# Mutating a minibinder against RuvC

The target is the crossover junction endodeoxyribonuclease RuvC.

Target sequence: MRILGIDPGYAIMGYGVLDYNGNRFKTVGYGSVETEAGLPMPERLKLLYDGLTEIIQKYEPDEVSIEELFFNRNVTTAIGVGEARGVAMLACVEGGLVVSEYTPMQIKQALVGYGKAEKAQVQMMVKTILNLPEVPKPDDTADAVAAAICHAHSRNARGLGR

Starting binder: QLSPYLELLREAAESDPEEFERIARELRANADDPRIRTLAFIFENIYAQDEDRDPSQFTDENTFRGRFRLIREILQ

Predicted structure:
């Protein structure tokens, strides 16, 4: 089974693609879709949509995991991230994919065993679980991969009669 | 809290692959504490990966034992 994880953002949208067979991950690929700050927002959203559509066509995932938004201190940034998230969800639905969403707390619980874990702990667990040479960069990519691992964990619990 | 379950998984991994898989599967499915279910899930994954890898690519840090130690440090 192939899982696509997404960390939505309008400047950088992270993605991670993992194969999971019930007890083992294989890293298929990961990266980001980036847009130039000088472009109008509608053009940036189009680039995110097209980029994600290409990723879906290339990797042919079975299931999608998207991290929920985390708002910091800037309302304008939060609105842009929300728009990028909507575009990402649309691309997934048009690709025929069912989207599962996970909160930061759910992802932390799944990666570290503790819902209030630090982001650095989550990212180190991504590297260690997948035996990567380094923590994926940018952070948005590592967060997307973490969301994919979280989804596999949640599916696995249901598969065991939970 | 976590230490008895970690030691159980580590000991099984060093002696008996079938026992490791049985214990990990049981903990993942049946442990009441979600932290233990998470750890069982993680260690089952990394244990299984070593079966697919070329032994010449192993280092002290990328084997099950090495990653078990790193994970204990990360979780402190």
């Amino acid at each position: 089974m192939r899982i696509l994880g997404i960390d939505p953002g309008y400047a950088i949208m992270g993605y991670g693609v993992l194969d999971y067979n019930g007890n083992r991950f294989k890293t298929v690929g990961y990266g980001s879709v980036e847009t130039e700050a000088g472009l109008p927002m509608p053009e940036r959203l189009k680039l995110l949509y097209d980029g994600l559509t290409e990723i879906i066509q290339k990797y042919e995932p079975d299931e999608v995991s998207i991290e929920e938004l985390f708002f910091n201190r800037n309302v304008t940034t939060a609105i842009g991230v929300g728009e990028a998230r909507g575009v990402a969800m649309l691309a997934c639905v048009e690709g025929g994919l069912v989207v599962s969403e996970y909160t930061p707390m759910q992802i932390k619980q799944a990666l570290v065993g503790y819902g209030k874990a630090e982001k650095a702990q989550v990212q180190m667990m991504v590297k260690t679980i997948l035996n990567l040479p380094e923590v994926p960069k940018p952070d948005d990519t590592a967060d997307a991969v973490a969301a994919a691992i979280c989804h596999a964990h949640s599916r696995n619990a249901r598969g065991l009669g939970r | 809290q976590l230490s008895p379950y970690l030691e159980l998984l580590r000991e099984a991994a060093e002696s008996d692959p079938e026992e490791f898989e049985r214990i990990a599967r049981e903990l993942r499915a049946n442990a009441d504490d979600p932290r233990i279910r998470t750890l069982a899930f993680i260690f089952e994954n990394i244990y299984a990966q070593d079966e697919d890898r070329d032994p010449s690519q192993f280092t002290d840090e990328n084997t099950f034992r090495g990653r078990f130690r790193l994970i204990r440090e990360i979780l402190q």

All structures and outcomes here are computational predictions, and none has been confirmed by experiment.

## The two ends of helix 3

The first variant, T38V, makes the modelled interaction much weaker, so the starting design remains the parent. T38, early in binder helix 3, hydrogen-bonds to the backbone of target Q109 and rests against target A110, G113 and H153. With valine there, the binder has no reliable placement. Valine is nearly the same shape but has a methyl where threonine has a hydroxyl, which suggests that the hydrogen bond is what matters.

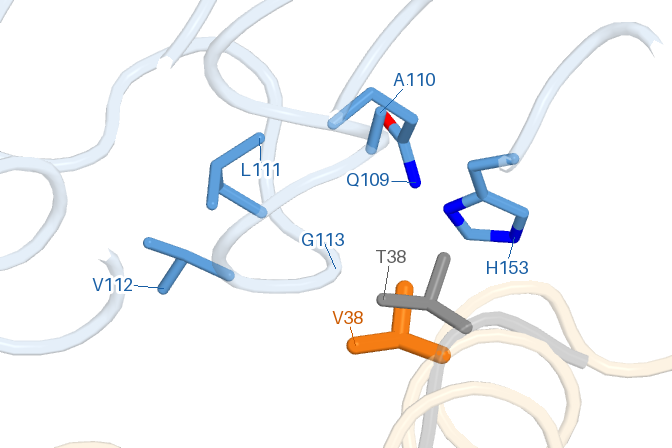
T38V beside target Q109, A110, G113 and H153, with the old side chain gray, the new one orange and target residues blue. These views use one predicted model apiece and draw its polar contacts as dashes; a bond that most other predictions lack is treated as absent in the text.

With D52A/R65A the modelled interaction gets stronger, and this variant becomes the parent. At the far end of helix 3, alanine gives up the salt bridge from D52 to target R24 but still touches that arginine. Position 65, in helix 4, has no lasting target contact before or after, while binder N62 gains one with target N131. The salt bridge appears dispensable, though we cannot assign the gain to either mutation.

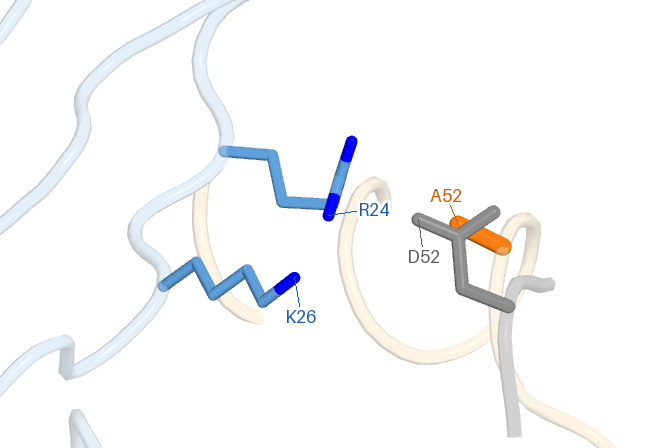
D52A near target R24 and K26.

## Helices 2 and 4 and the loop after helix 3

F20R/I71L weakens the modelled interaction sharply and is dropped. In the parent, F20 of helix 2 does not engage the target, and I71 of helix 4 lies against target M125 and T128. The variant yields no trustworthy complex. Arginine might disturb the binder's own packing, or leucine's different branching might fit the target poorly; the pair cannot tell us which.

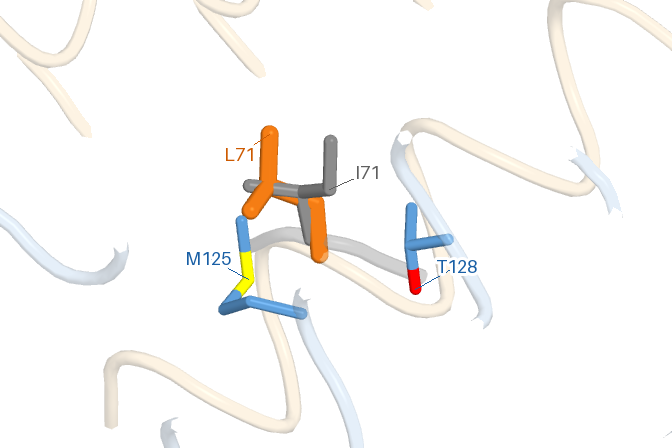
I71L beside target M125 and T128.

R53E gives a weaker modelled interaction, and the parent stands. This loop arginine only grazes target N131, and glutamate makes no persistent contact. Some way off, binder F41 loses touch with target F25 and A152. That could reflect a small shift in how the binder sits, but the contacts offer no clear cause.

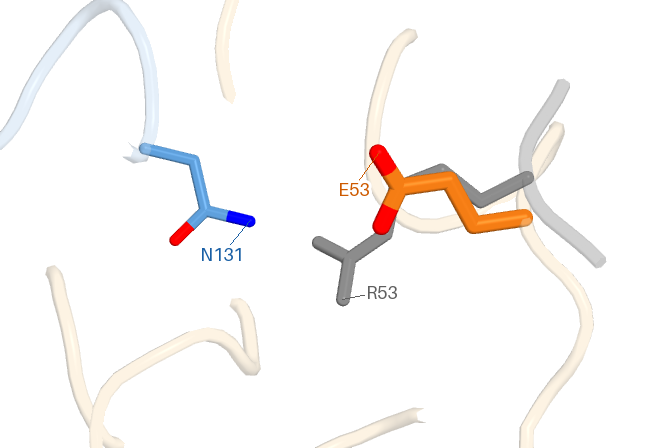
R53E near target N131.

## The middle of helix 3

F41Q strengthens the modelled interaction and is carried forward. The phenylalanine lies among target Y20, F25, A152 and H153, in what looks like a natural aromatic site. Glutamine keeps the H153 contact and hydrogen-bonds to target N23 and N156. One turn along, binder N45 gains a hydrogen bond to target H153, although binder T38 and Q49 lose their packing against target H153 and R24, respectively. The likely reading is that an amide, able both to donate and to accept hydrogen bonds, serves the polar rim of this site better than a ring does.

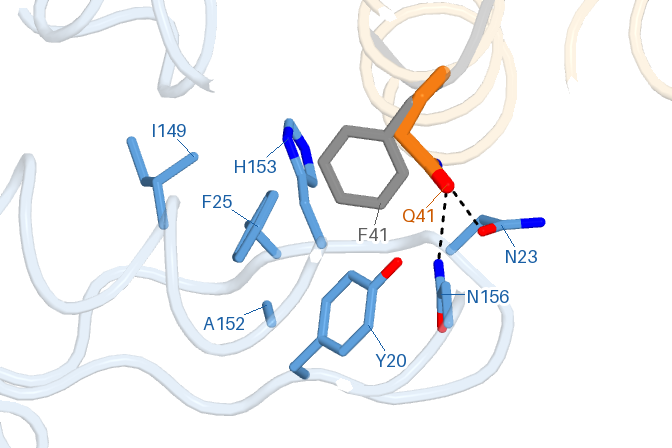
F41Q among target Y20, N23, F25, A152, H153 and N156.

## Helices 1 and 2 and the edge at target R24

R25A leaves the modelled interaction essentially unchanged and is not kept. Neither side chain at this helix 2 position holds a target contact, which fits the lack of effect.

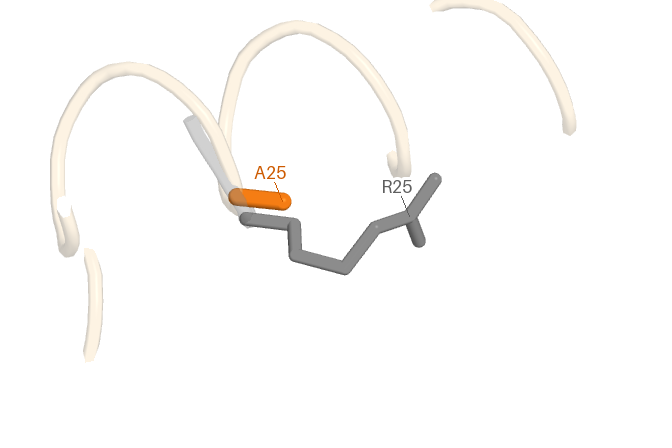
R25A, with no target residue close enough to draw.

The modelled interaction becomes far weaker with L6R/A52E, and neither mutation is retained. Glutamate restores a salt bridge to target R24, and binder E44 gains a hydrogen bond to target N23, but binder R67 loses its bond to the backbone of target I129. Position 6 in helix 1 stays out of the interface. A charge replacing that leucine could unsettle the helical bundle, although this variant does not separate the two mutations.

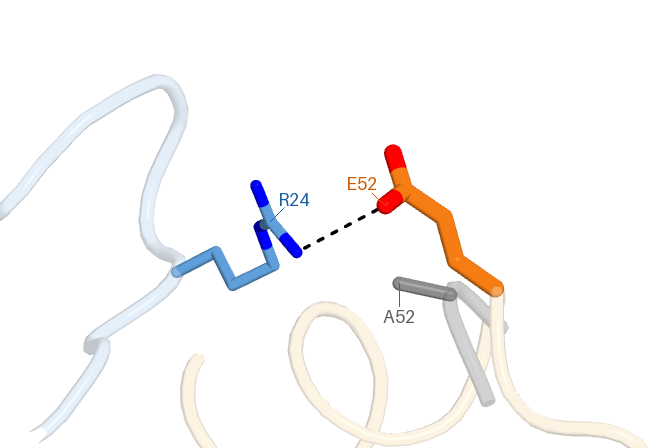
A52E beside target R24.

## Binder side chains in helices 4, 2 and 1

R67F greatly weakens the modelled interaction, so the arginine stays. From helix 4, R67 hydrogen-bonds to the backbone of target T128 and I129 and leans on target T128 and N131. A target helix ends here, and such ends expose carbonyls that suit a guanidinium group. Phenylalanine cannot donate to them, which may explain why the variant finds no well-defined docking position.

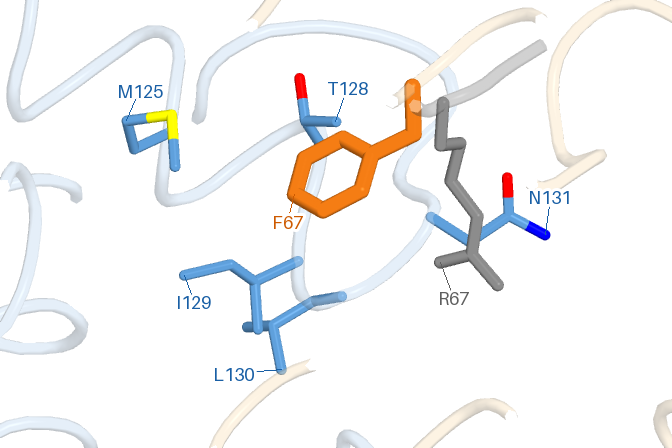
R67F laid onto the parent's pose, beside target M125, T128, I129, L130 and N131.

With R28Y, too, the modelled interaction is much weaker, and the mutation is discarded. In the parent, R28 of helix 2 touches only target L160; with tyrosine, the complex is no longer predicted with confidence. The rigid ring or the lost charge could be responsible, but so modest a contact does not account for so large an effect.

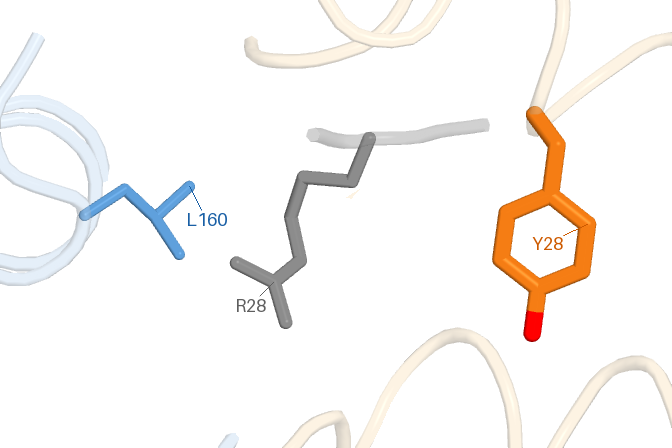
R28Y laid onto the parent's pose, next to target L160.

E11R makes no appreciable difference to the modelled interaction, and the parent is retained. The charge reverses at a helix 1 position where neither residue engages the target.

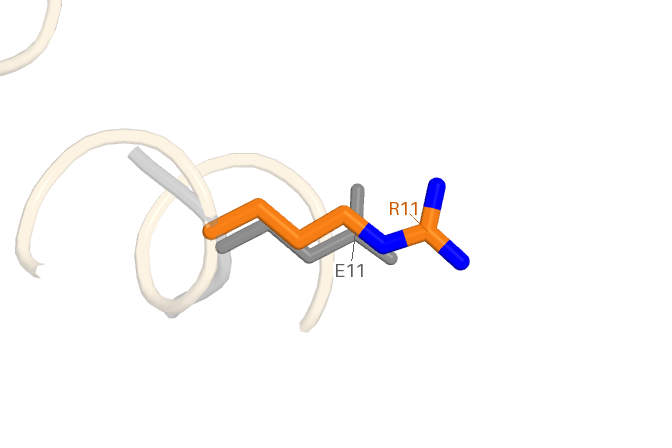
E11R, with no target residue near enough to show.

## The patch around target N23 and H153

Q41F/I71V makes the modelled interaction weaker and is set aside. The restored ring lies against target F25, I149, A152 and H153, and binder T38 and Q49 recover their earlier packing. In exchange, the glutamine's hydrogen bonds go, along with those from binder N45 to target N23 and H153 and one from binder T38 to target Q109. Valine at 71 also loses target T128 while keeping M125. Either mutation could contribute.

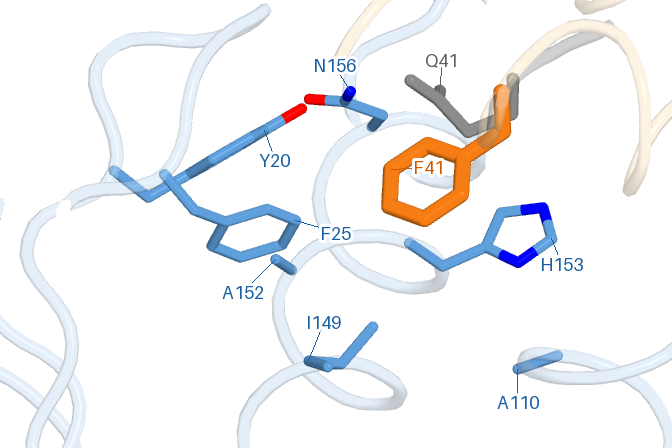
Q41F among target Y20, F25, I149, A152, H153 and N156.

N45L leaves the modelled interaction far weaker, and the asparagine is kept. N45 hydrogen-bonds to target H153 and the backbone of target N23 while resting on target F25. Leucine, of similar size, touches all three but cannot form those bonds. Binder Q41 also loses its bonds to target N23 and N156, and binder A48 comes away from target R24. The amides at 41 and 45 seem to work as a network, each helping to position the other.

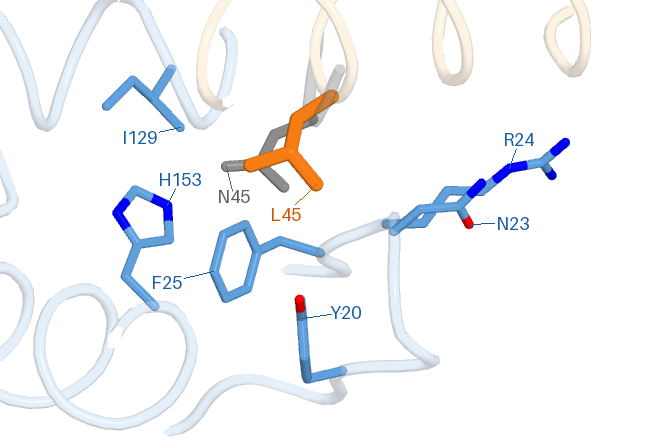
N45L beside target N23, R24, F25 and H153.

## The loop and its flanking helices

With Q57E the modelled interaction grows stronger, giving a new parent. Neither residue at this loop position has a stable target contact, and the one gain is a hydrogen bond from binder E44 to target N23. The added negative charge might act at a distance or alter the loop, but direct contacts do not explain the result.

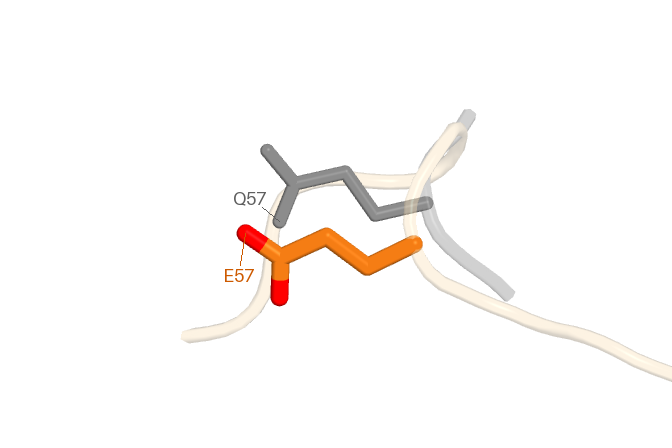
Q57E, with no target residue within drawing range.

I71V on its own weakens the modelled interaction and is not adopted. Isoleucine spans target M125 and T128, whereas valine, one carbon smaller, reaches only M125. The bond from binder E44 to target N23 also disappears. This patch probably needs the reach of the longer side chain.

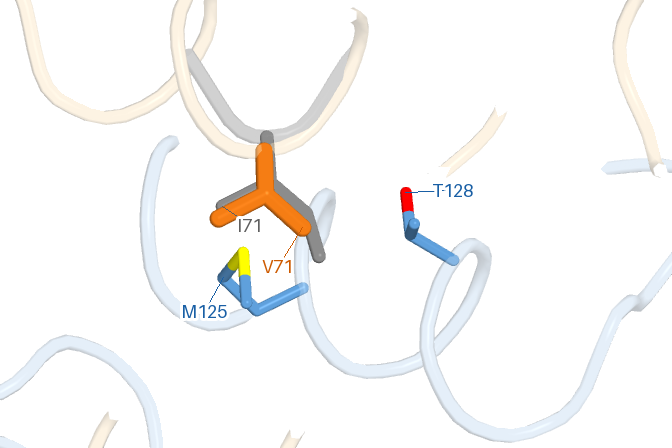
I71V against target M125 and T128.

The pair A52E/I71V also gives a weaker modelled interaction, leaving the parent in place. Glutamate touches target R24 and forms the salt bridge, and binder Q49 gains a hydrogen bond to the backbone of target F25, yet these do not make up for valine, which again misses target T128. The drop is milder than with L6R/A52E, hinting that L6R did much of the harm there, though the parents differ.

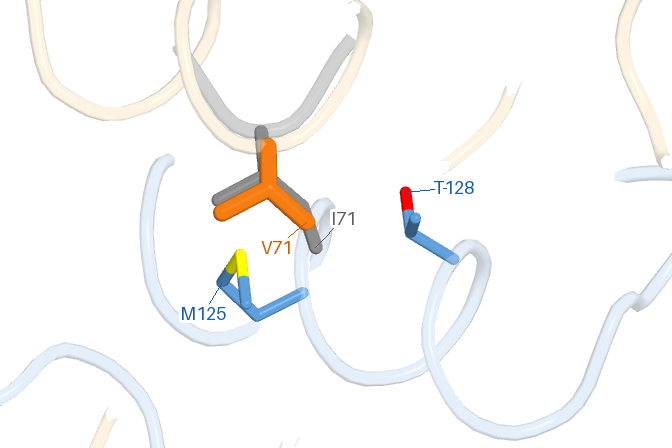
I71V, from A52E/I71V, beside target M125 and T128.

Q41F alone makes the modelled interaction weaker, so glutamine stays. This time the ring sits against target H153, N156 and A157. The glutamine's hydrogen bonds to target N23 and N156 are lost, as is the one from binder E44 to N23. Tested singly in both directions, this position favors the amide, most plausibly for its hydrogen bonds.

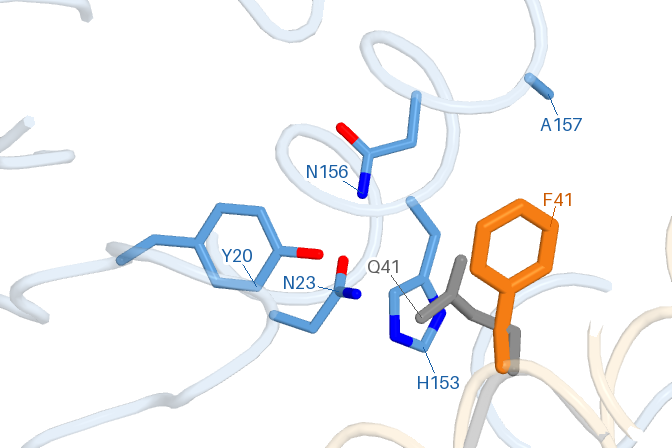
Q41F near target N23, H153, N156 and A157.

## The interface as a whole

The best design carries F41Q/D52A/Q57E/R65A, and its modelled interaction is much stronger than that of the starting binder, with a confidently predicted interface.

Final binder: QLSPYLELLREAAESDPEEFERIARELRANADDPRIRTLAQIFENIYAQDEARDPSEFTDENTFAGRFRLIREILQ

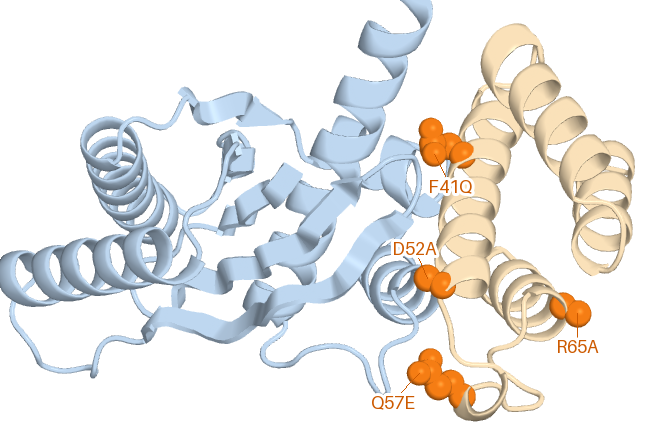
The final complex, with the target pale blue, the binder pale orange and the side chains that differ from the start as orange spheres.

Along binder helix 3, the predictions favor neutral side chains that form hydrogen bonds: threonine at 38 for target Q109, glutamine at 41 for target N23 and N156, and asparagine at 45 for target N23 and H153. On helix 4 they favor arginine at 67 for the backbone of target T128 and I129, and isoleucine at 71 across target M125 and T128. Binder I42, I74 and L75 add hydrophobic contacts, though they were never varied. Alanines at 52 and 65 are favored as a pair, and glutamate at 57 apparently helps indirectly.

The predictions argue against hydrophobic replacements at binder positions 38, 41, 45 and 67, even ones of matching size, and against valine at 71, tyrosine at 28 or glutamate at 53. Arginine at 6 or 20 is suspect, although each was tried only with a second mutation. A salt bridge to target R24 brings no evident predicted benefit, and a small side chain at 52 appears to be enough.